Client: The target is a bacterial PPC domain-containing protein.

Target sequence: MLAIPAANGIECYMISFRRGELIIEELRKFLKEKNIDAGVFTSGIGSFDICNLHAITSTGLPPVDKYYNLEGPVEVGSLGGSVAGGEPHIHVVVSDPPNDKVYVGHLEPGSRCCYRVEVGLIAFKGVKTTRVTDERTGLIDIVEA

Starting minibinder: SKSPFFDASDEELASNLRANLRNLREQLSKYGPDDEDKAHYYAKKNLRSNIADTQKNLAGSEARIAQ

Structure prediction before any mutation:
């Protein structure tokens, strides 16, 4: 287990997306603009009209993933995750109400706000992190830089 | 880095990487060759990037098996 302290305090943001904004892409821009390396996303809710995600279907190495590209009304019941190395890593719980289905997984680029998406960000001031890849397995770990 | 407690054989890694590559290609193929919808740009870009990464990792695993 690795635990990284937020010893230099925090900054908090309430983030609100407009219709047509791309979630991951706008977060990447914001994190870079504010020079935010590490933090957590909390209490994300809203709606998508395009939702791209993947989820594990196995427990071996590497995991075997299933990819989803949902189009239409998607309700966002949960949107949360972390920032490490300045990169957002977000999971969602979403529903596709016309088809009575629920999806859980890793939110991918191209996912688009329909009416609104709202999420909190707790940024860890002065914390530097990076992601390291195991060269053989391709598994990614967060480490303090 | 911190590796998993149990390590996988190169044969297991290659098998799972081949399955991922198939899944990624299948998903990308759902967009037709004439698809010009700008809303699909990032989904297709991300799928192509993941395919390239998976191919690279698979080549690594296959090279280790051949040794």
């Amino acid at each position: 287990m690795l635990a990284i302290p937020a010893a230099n305090g925090i900054e908090c943001y309430m983030i609100s997306f407009r219709r047509g904004e791309l979630i991951i892409e706008e977060l990447r821009k914001f994190l870079k603009e504010k020079n935010i390396d590490a933090g957590v996303f909390t209490s994300g809710i809203g709606s998508f009209d395009i939702c791209n995600l993947h989820a594990i279907t196995s427990t071996g190495l590497p995991p075997v993933d299933k990819y989803y590209n949902l189009e239409g009304p998607v309700e966002v019941g949960s949107l949360g995750g972390s920032v490490a190395g300045g990169e957002p890593h977000i999971h969602v719980v979403v529903s596709d109400p016309p088809n009575d289905k629920v999806y859980v997984g890793h939110l991918e680029p191209g996912s688009r706000c329909c009416y609104r998406v709202e999420v909190g960000l707790i940024a860890f001031k002065g914390v530097k992190t990076t992601r390291v890849t195991d060269e053989r397995t391709g598994l990614i770990d967060i480490v303090e830089a | 880095s911190k590796s998993p407690f149990f390590d996988a054989s190169d044969e297991e890694l290659a098998s799972n990487l081949r399955a991922n590559l198939r899944n990624l290609r299948e998903q990308l193929s759902k967009y037709g060759p004439d698809d010009e919808d700008k809303a699909h740009y990032y989904a297709k870009k991300n799928l192509r990037s993941n395919i390239a990464d998976t191919q690279k990792n698979l080549a690594g695993s296959e090279a280790r098996i051949a040794q």

Consultant: None of these binders has been made or tested, so every structure and binding effect is a prediction.

Client: Describe the change in predicted affinity resulting from S9P and L17F.

Consultant: Predicted affinity rises, and this candidate becomes the parent, the design that further replacements build on. In the binder's first helix, L17 rests against target P62, while the larger F17 also reaches target T137. Loop position 9 only grazes target R136 either way. The ring plausibly fills space better, though the two replacements aren't tried separately.

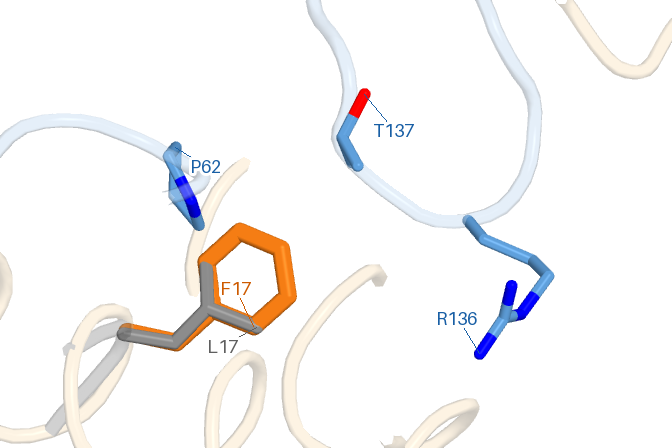
Binder L17F near target P62, R136 and T137, with the old side chain gray, the new one orange and target residues blue. Only one of the repeated predictions is pictured each time, with dashes for its possible hydrogen bonds; only those that persist from model to model count as bonds in the text.

Client: Do F6G and N20D reduce the binder's affinity?

Consultant: Yes, predicted affinity drops sharply, so the parent stays. G6 gives up the loop ring's contacts with target D134, L139 and I140. In the first helix, N20 hydrogen-bonds to the target backbone at P63 and D65; D20 keeps only the D65 bond and puts negative charge beside that acidic residue. Repulsion is a likely contributor.

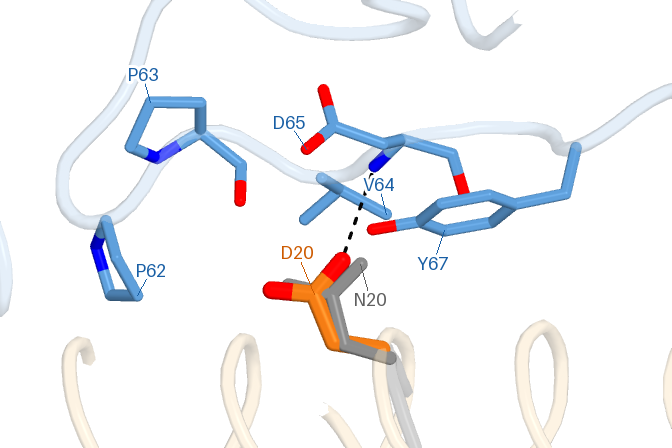
Binder N20D beside target P63, V64 and D65.

Client: Is the candidate with E12L and A43Q a stronger binder?

Consultant: No, it's predicted to be far weaker and is set aside. In the parent, E12 of the first helix hydrogen-bonds to the backbone of target L61, and A43 of the second lies lightly against target N52, N69 and P109. Leucine's side chain cannot make that bond, and glutamine might crowd its neighbors, but the candidate can't be placed reliably enough to tell.

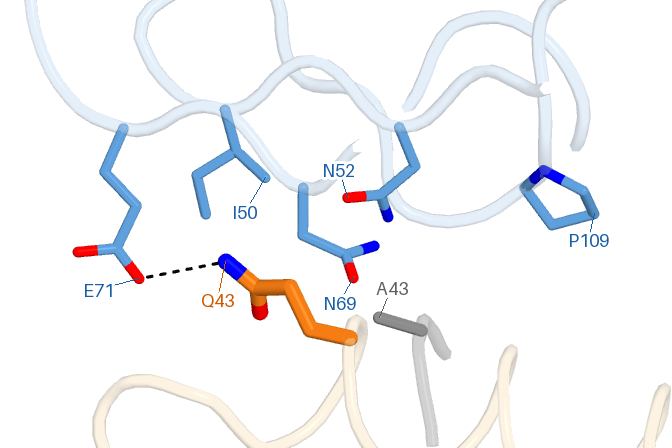
Binder A43Q with target N52, N69 and P109.

Client: What happens to predicted affinity with D10E and R64E?

Consultant: It holds steady, and the parent is kept. E10, in the first helix, preserves D10's salt bridge to target R136. In the second helix, E64 removes R64's like-charge pairing with that arginine, but also its contact. Those effects may cancel.

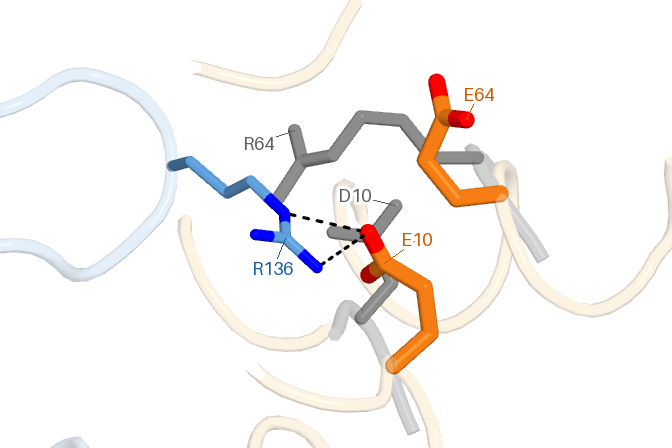
Binder D10E and R64E around target R136.

Client: Do Y42N and N46M reduce affinity?

Consultant: Yes, they reduce the computed affinity, and neither is kept. Both lie in the second helix. Y42 covers target L22, E25 and G110, whereas the smaller N42 reaches only G110. M46 trades N46's hydrogen bond to target E108 for packing against target N52, Y67 and E108. Losing the ring's broad surface may be the cost.

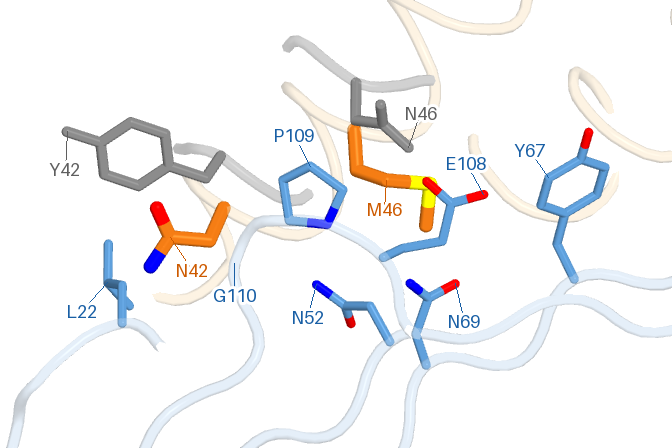
Binder Y42N and N46M among target L22, N52, Y67, E108 and G110.

Client: Is the A8R candidate a stronger binder?

Consultant: No, it's expected to bind about as well, so A8 stays. This loop alanine nestles against target L61, and its backbone hydrogen-bonds to target R136. R8 makes no lasting contact. Binder A39 newly meets target G110, but the contacts don't clearly explain why the losses are tolerated.

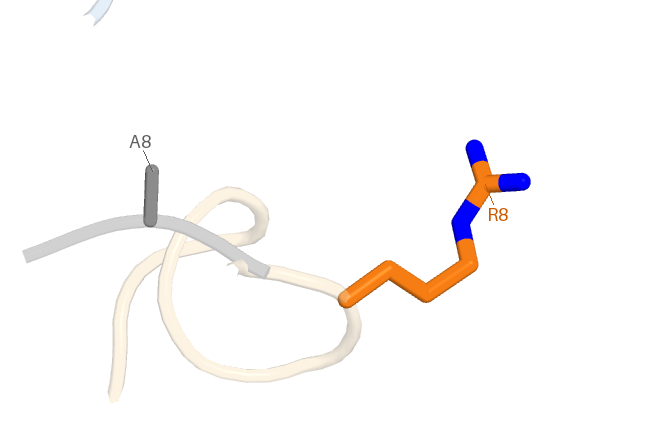
Binder A8R, with the old binder overlaid on the new pose and no target residue near enough to draw.

Client: Describe the change in predicted affinity from P9W and E12L.

Consultant: It falls steeply, and the parent stands. The loop's P9 only skims target R136, while E12 bonds to the backbone of target L61. The candidate has no trustworthy bound arrangement to compare. E12L has now appeared in two such collapses, which makes it the suspect, although both include another replacement.

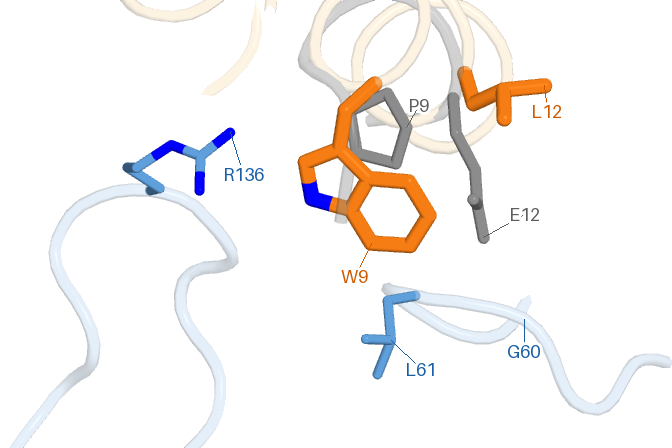
Binder P9W and E12L, overlaid on the earlier design's pose, near target G60, L61 and R136.

Client: Does K38L reduce the binder's affinity?

Consultant: No, it raises predicted affinity, and this is the new parent. K38, in the second helix, has no stable partner, whereas L38 settles against target L22, probably burying hydrophobic surface on both sides. Nearby, binder D37 gains a salt bridge to target R112 and binder A39 meets target G110, although contacts with target N69 disappear.

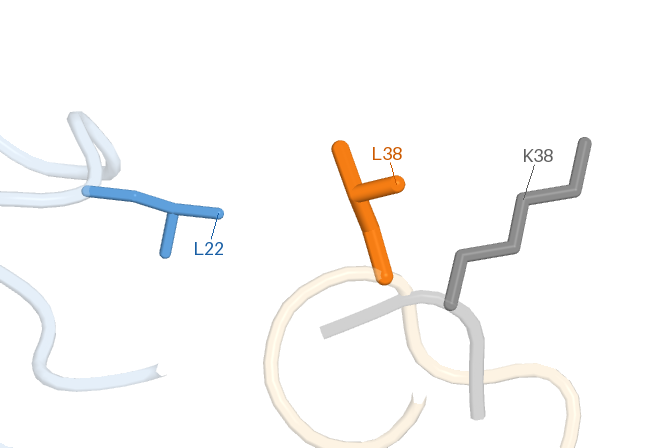
Binder K38L beside target L22, with the old binder overlaid on the new pose.

Client: Is the candidate with F6G and N50K a stronger binder?

Consultant: Yes, it's predicted to be stronger, and both replacements enter the parent. In the second helix, N50 hardly reaches target E108; the longer, positive K50 forms a salt bridge with it and lies against target Y67. G6 loses F6's contacts with target D134 and L139, but binder S3 and F5 pick up D134, and binder P4 meets target D141. So G6 can be accommodated, which points toward N20D in the earlier pairing.

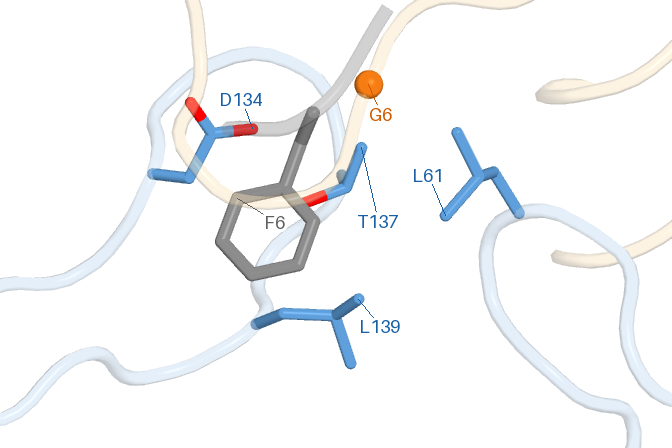
Binder F6G near target L61, D134, T137 and L139.

Client: How does predicted affinity change with L13V?

Consultant: It holds steady, and L13 is retained. From the first helix, leucine contacts target L61, R136 and T137, while the shorter valine only brushes that patch. Close packing here seems dispensable.

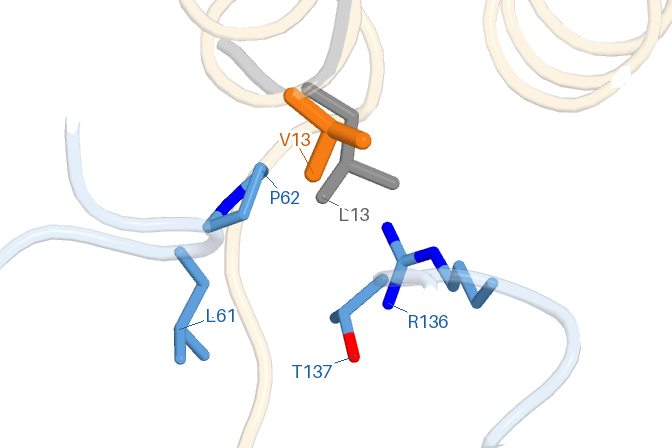
Binder L13V facing target L61, P62, R136 and T137.

Client: Do F17Y and N46Y reduce affinity?

Consultant: No, they leave modelled affinity about as it is, and the parent is unchanged. Y17 still meets target P62 and adds hydrogen bonds to the target backbone at R136, T137 and G138. Y46 leans on target E108 and P109 without N46's hydrogen bond, and binder K50 loses its salt bridge and packing. Gains may offset losses.

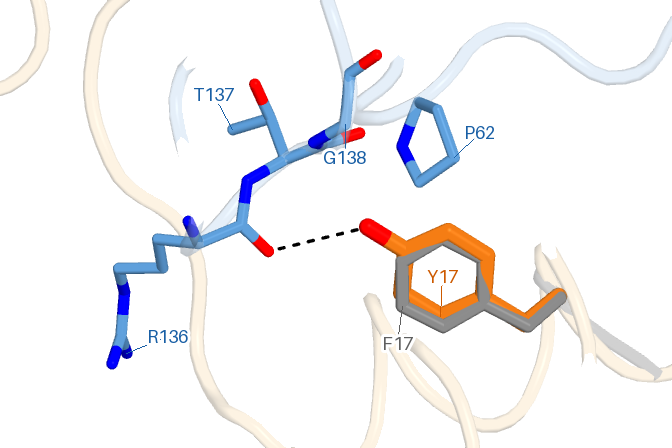
Binder F17Y with target P62, R136, T137 and G138.

Client: Is the K50A candidate a stronger binder?

Consultant: No, it's predicted to be much weaker, so K50 stays. Alanine still touches target Y67 but cannot pair with target E108, and the distant binder residues S3, A8 and E12 also lose contacts. Lysine probably helps seat the whole binder. The previous candidate loses the same bridge without penalty, perhaps because its new bonds compensate.

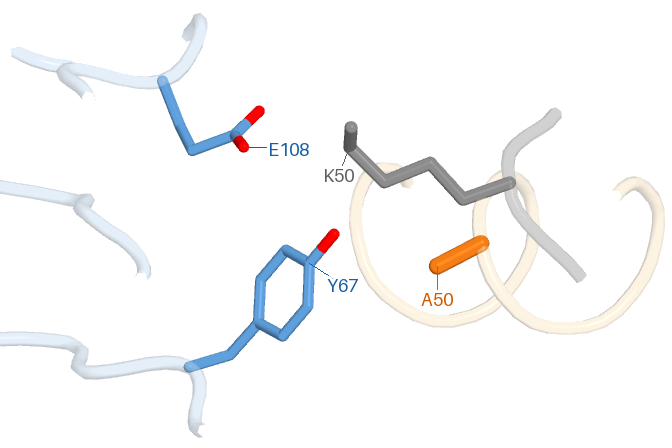
Binder K50A beside target Y67 and E108.

Client: Describe the change in predicted affinity from P4R and N16M.

Consultant: It falls, and both are dropped. R4 adds a salt bridge to the loop's existing contact with target D141. In the first helix, however, N16 hydrogen-bonds to the backbone of target L61 and P62 and touches target V64, while M16 merely rests on P62. Binder A8, E12 and L13 also lose contacts with L61, suggesting that the amide organizes this region.

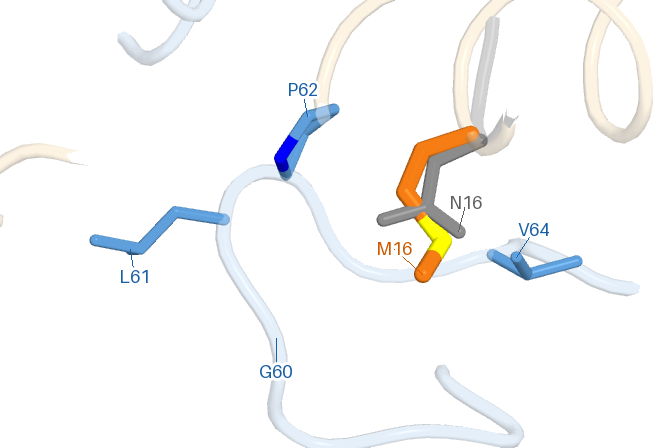
Binder N16M against target G60, L61, P62 and V64.

Client: Do L13Y and Y42H reduce affinity?

Consultant: No, predicted affinity is about the same, and the parent remains. Y13 keeps leucine's contacts with target L61, R136 and T137, and H42 keeps tyrosine's with target L22 and E25. Since N42 loses those, a ring may be what position 42 needs.

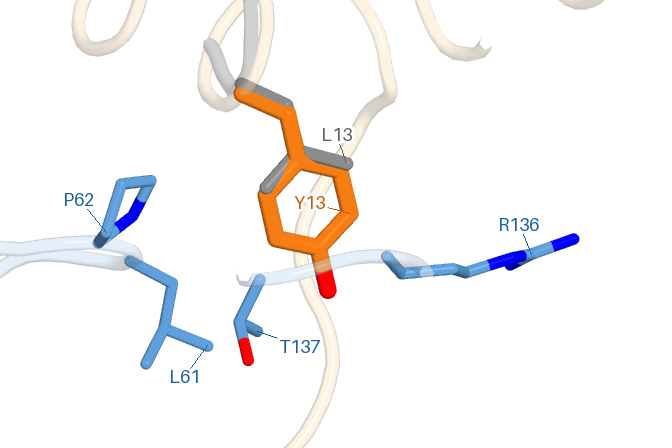
Binder L13Y near target L61, P62, R136 and T137.

Client: Is the candidate with S3R and N46V a stronger binder?

Consultant: No, it's expected to bind about as well and isn't adopted. In the loop, R3 turns serine's hydrogen bond with target D134 into a salt bridge but approaches the positive target R136. V46 keeps contact with target P109 and loses the bond to target E108, which again appears expendable.

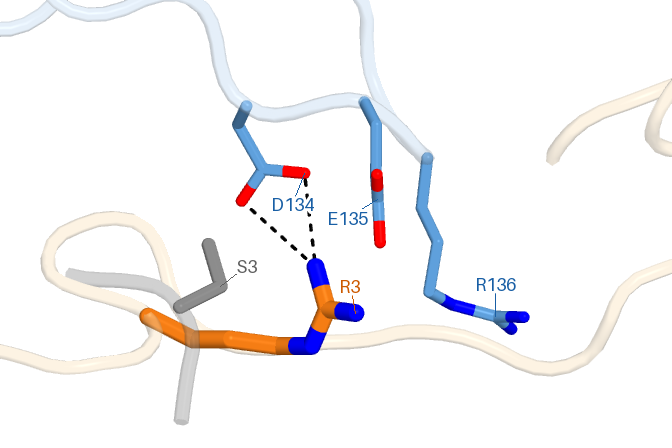
Binder S3R beside target D134, E135 and R136.

Client: What change in predicted affinity results from A43N?

Consultant: It holds steady, so A43 stays. Asparagine firms up alanine's faint contact with target N52, to no evident benefit. A somewhat larger side chain apparently fits in this part of the second helix, though that doesn't establish that glutamine would.

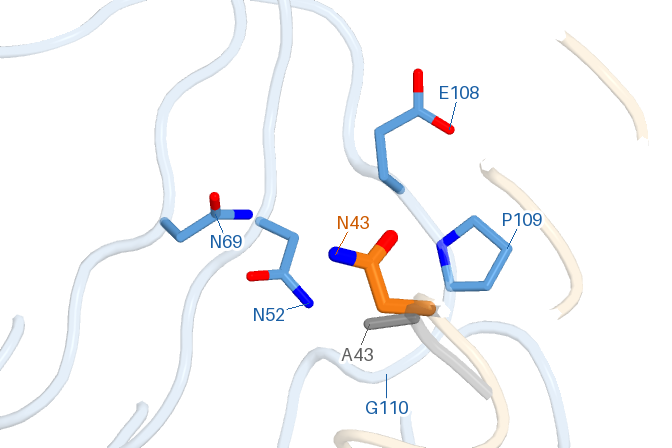
Binder A43N among target N52, N69, E108, P109 and G110.

Client: Which design ranks best overall?

Consultant: The parent carrying F6G, S9P, L17F, K38L and N50K. It is predicted to bind far better than the start, with a confidently modelled interface.

Its sequence: SKSPFGDAPDEELASNFRANLRNLREQLSKYGPDDEDLAHYYAKKNLRSKIADTQKNLAGSEARIAQ

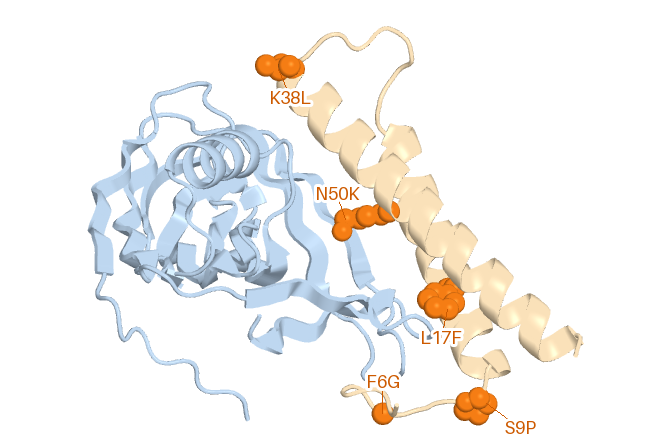
The whole final complex, with the target pale blue, the binder pale orange and side chains that differ from the start as orange spheres.

Client: What does this target want from a binder?

Consultant: Along the binder's first helix, the predictions favor polar side chains that hydrogen-bond to the target backbone from L61 to D65, notably E12, N16 and N20. They also favor an aromatic ring at binder position 17 against target P62. Either acid at binder position 10 can pair with target R136.

On the second helix, they favor a hydrophobic L38 and a ring at 42 beside target L22, plus a positive K50 reaching target E108. The evidence is cleanest for 38 and 50, where single replacements change the outcome. Binder positions 8, 13, 43 and 46 tolerate some variety.

The predictions argue against cutting binder K50 down to alanine. Less certainly, because these replacements come in pairs, they also argue against hydrophobic side chains at 12 or 16, a small polar one at 42, and a negative charge at 20 beside target D65.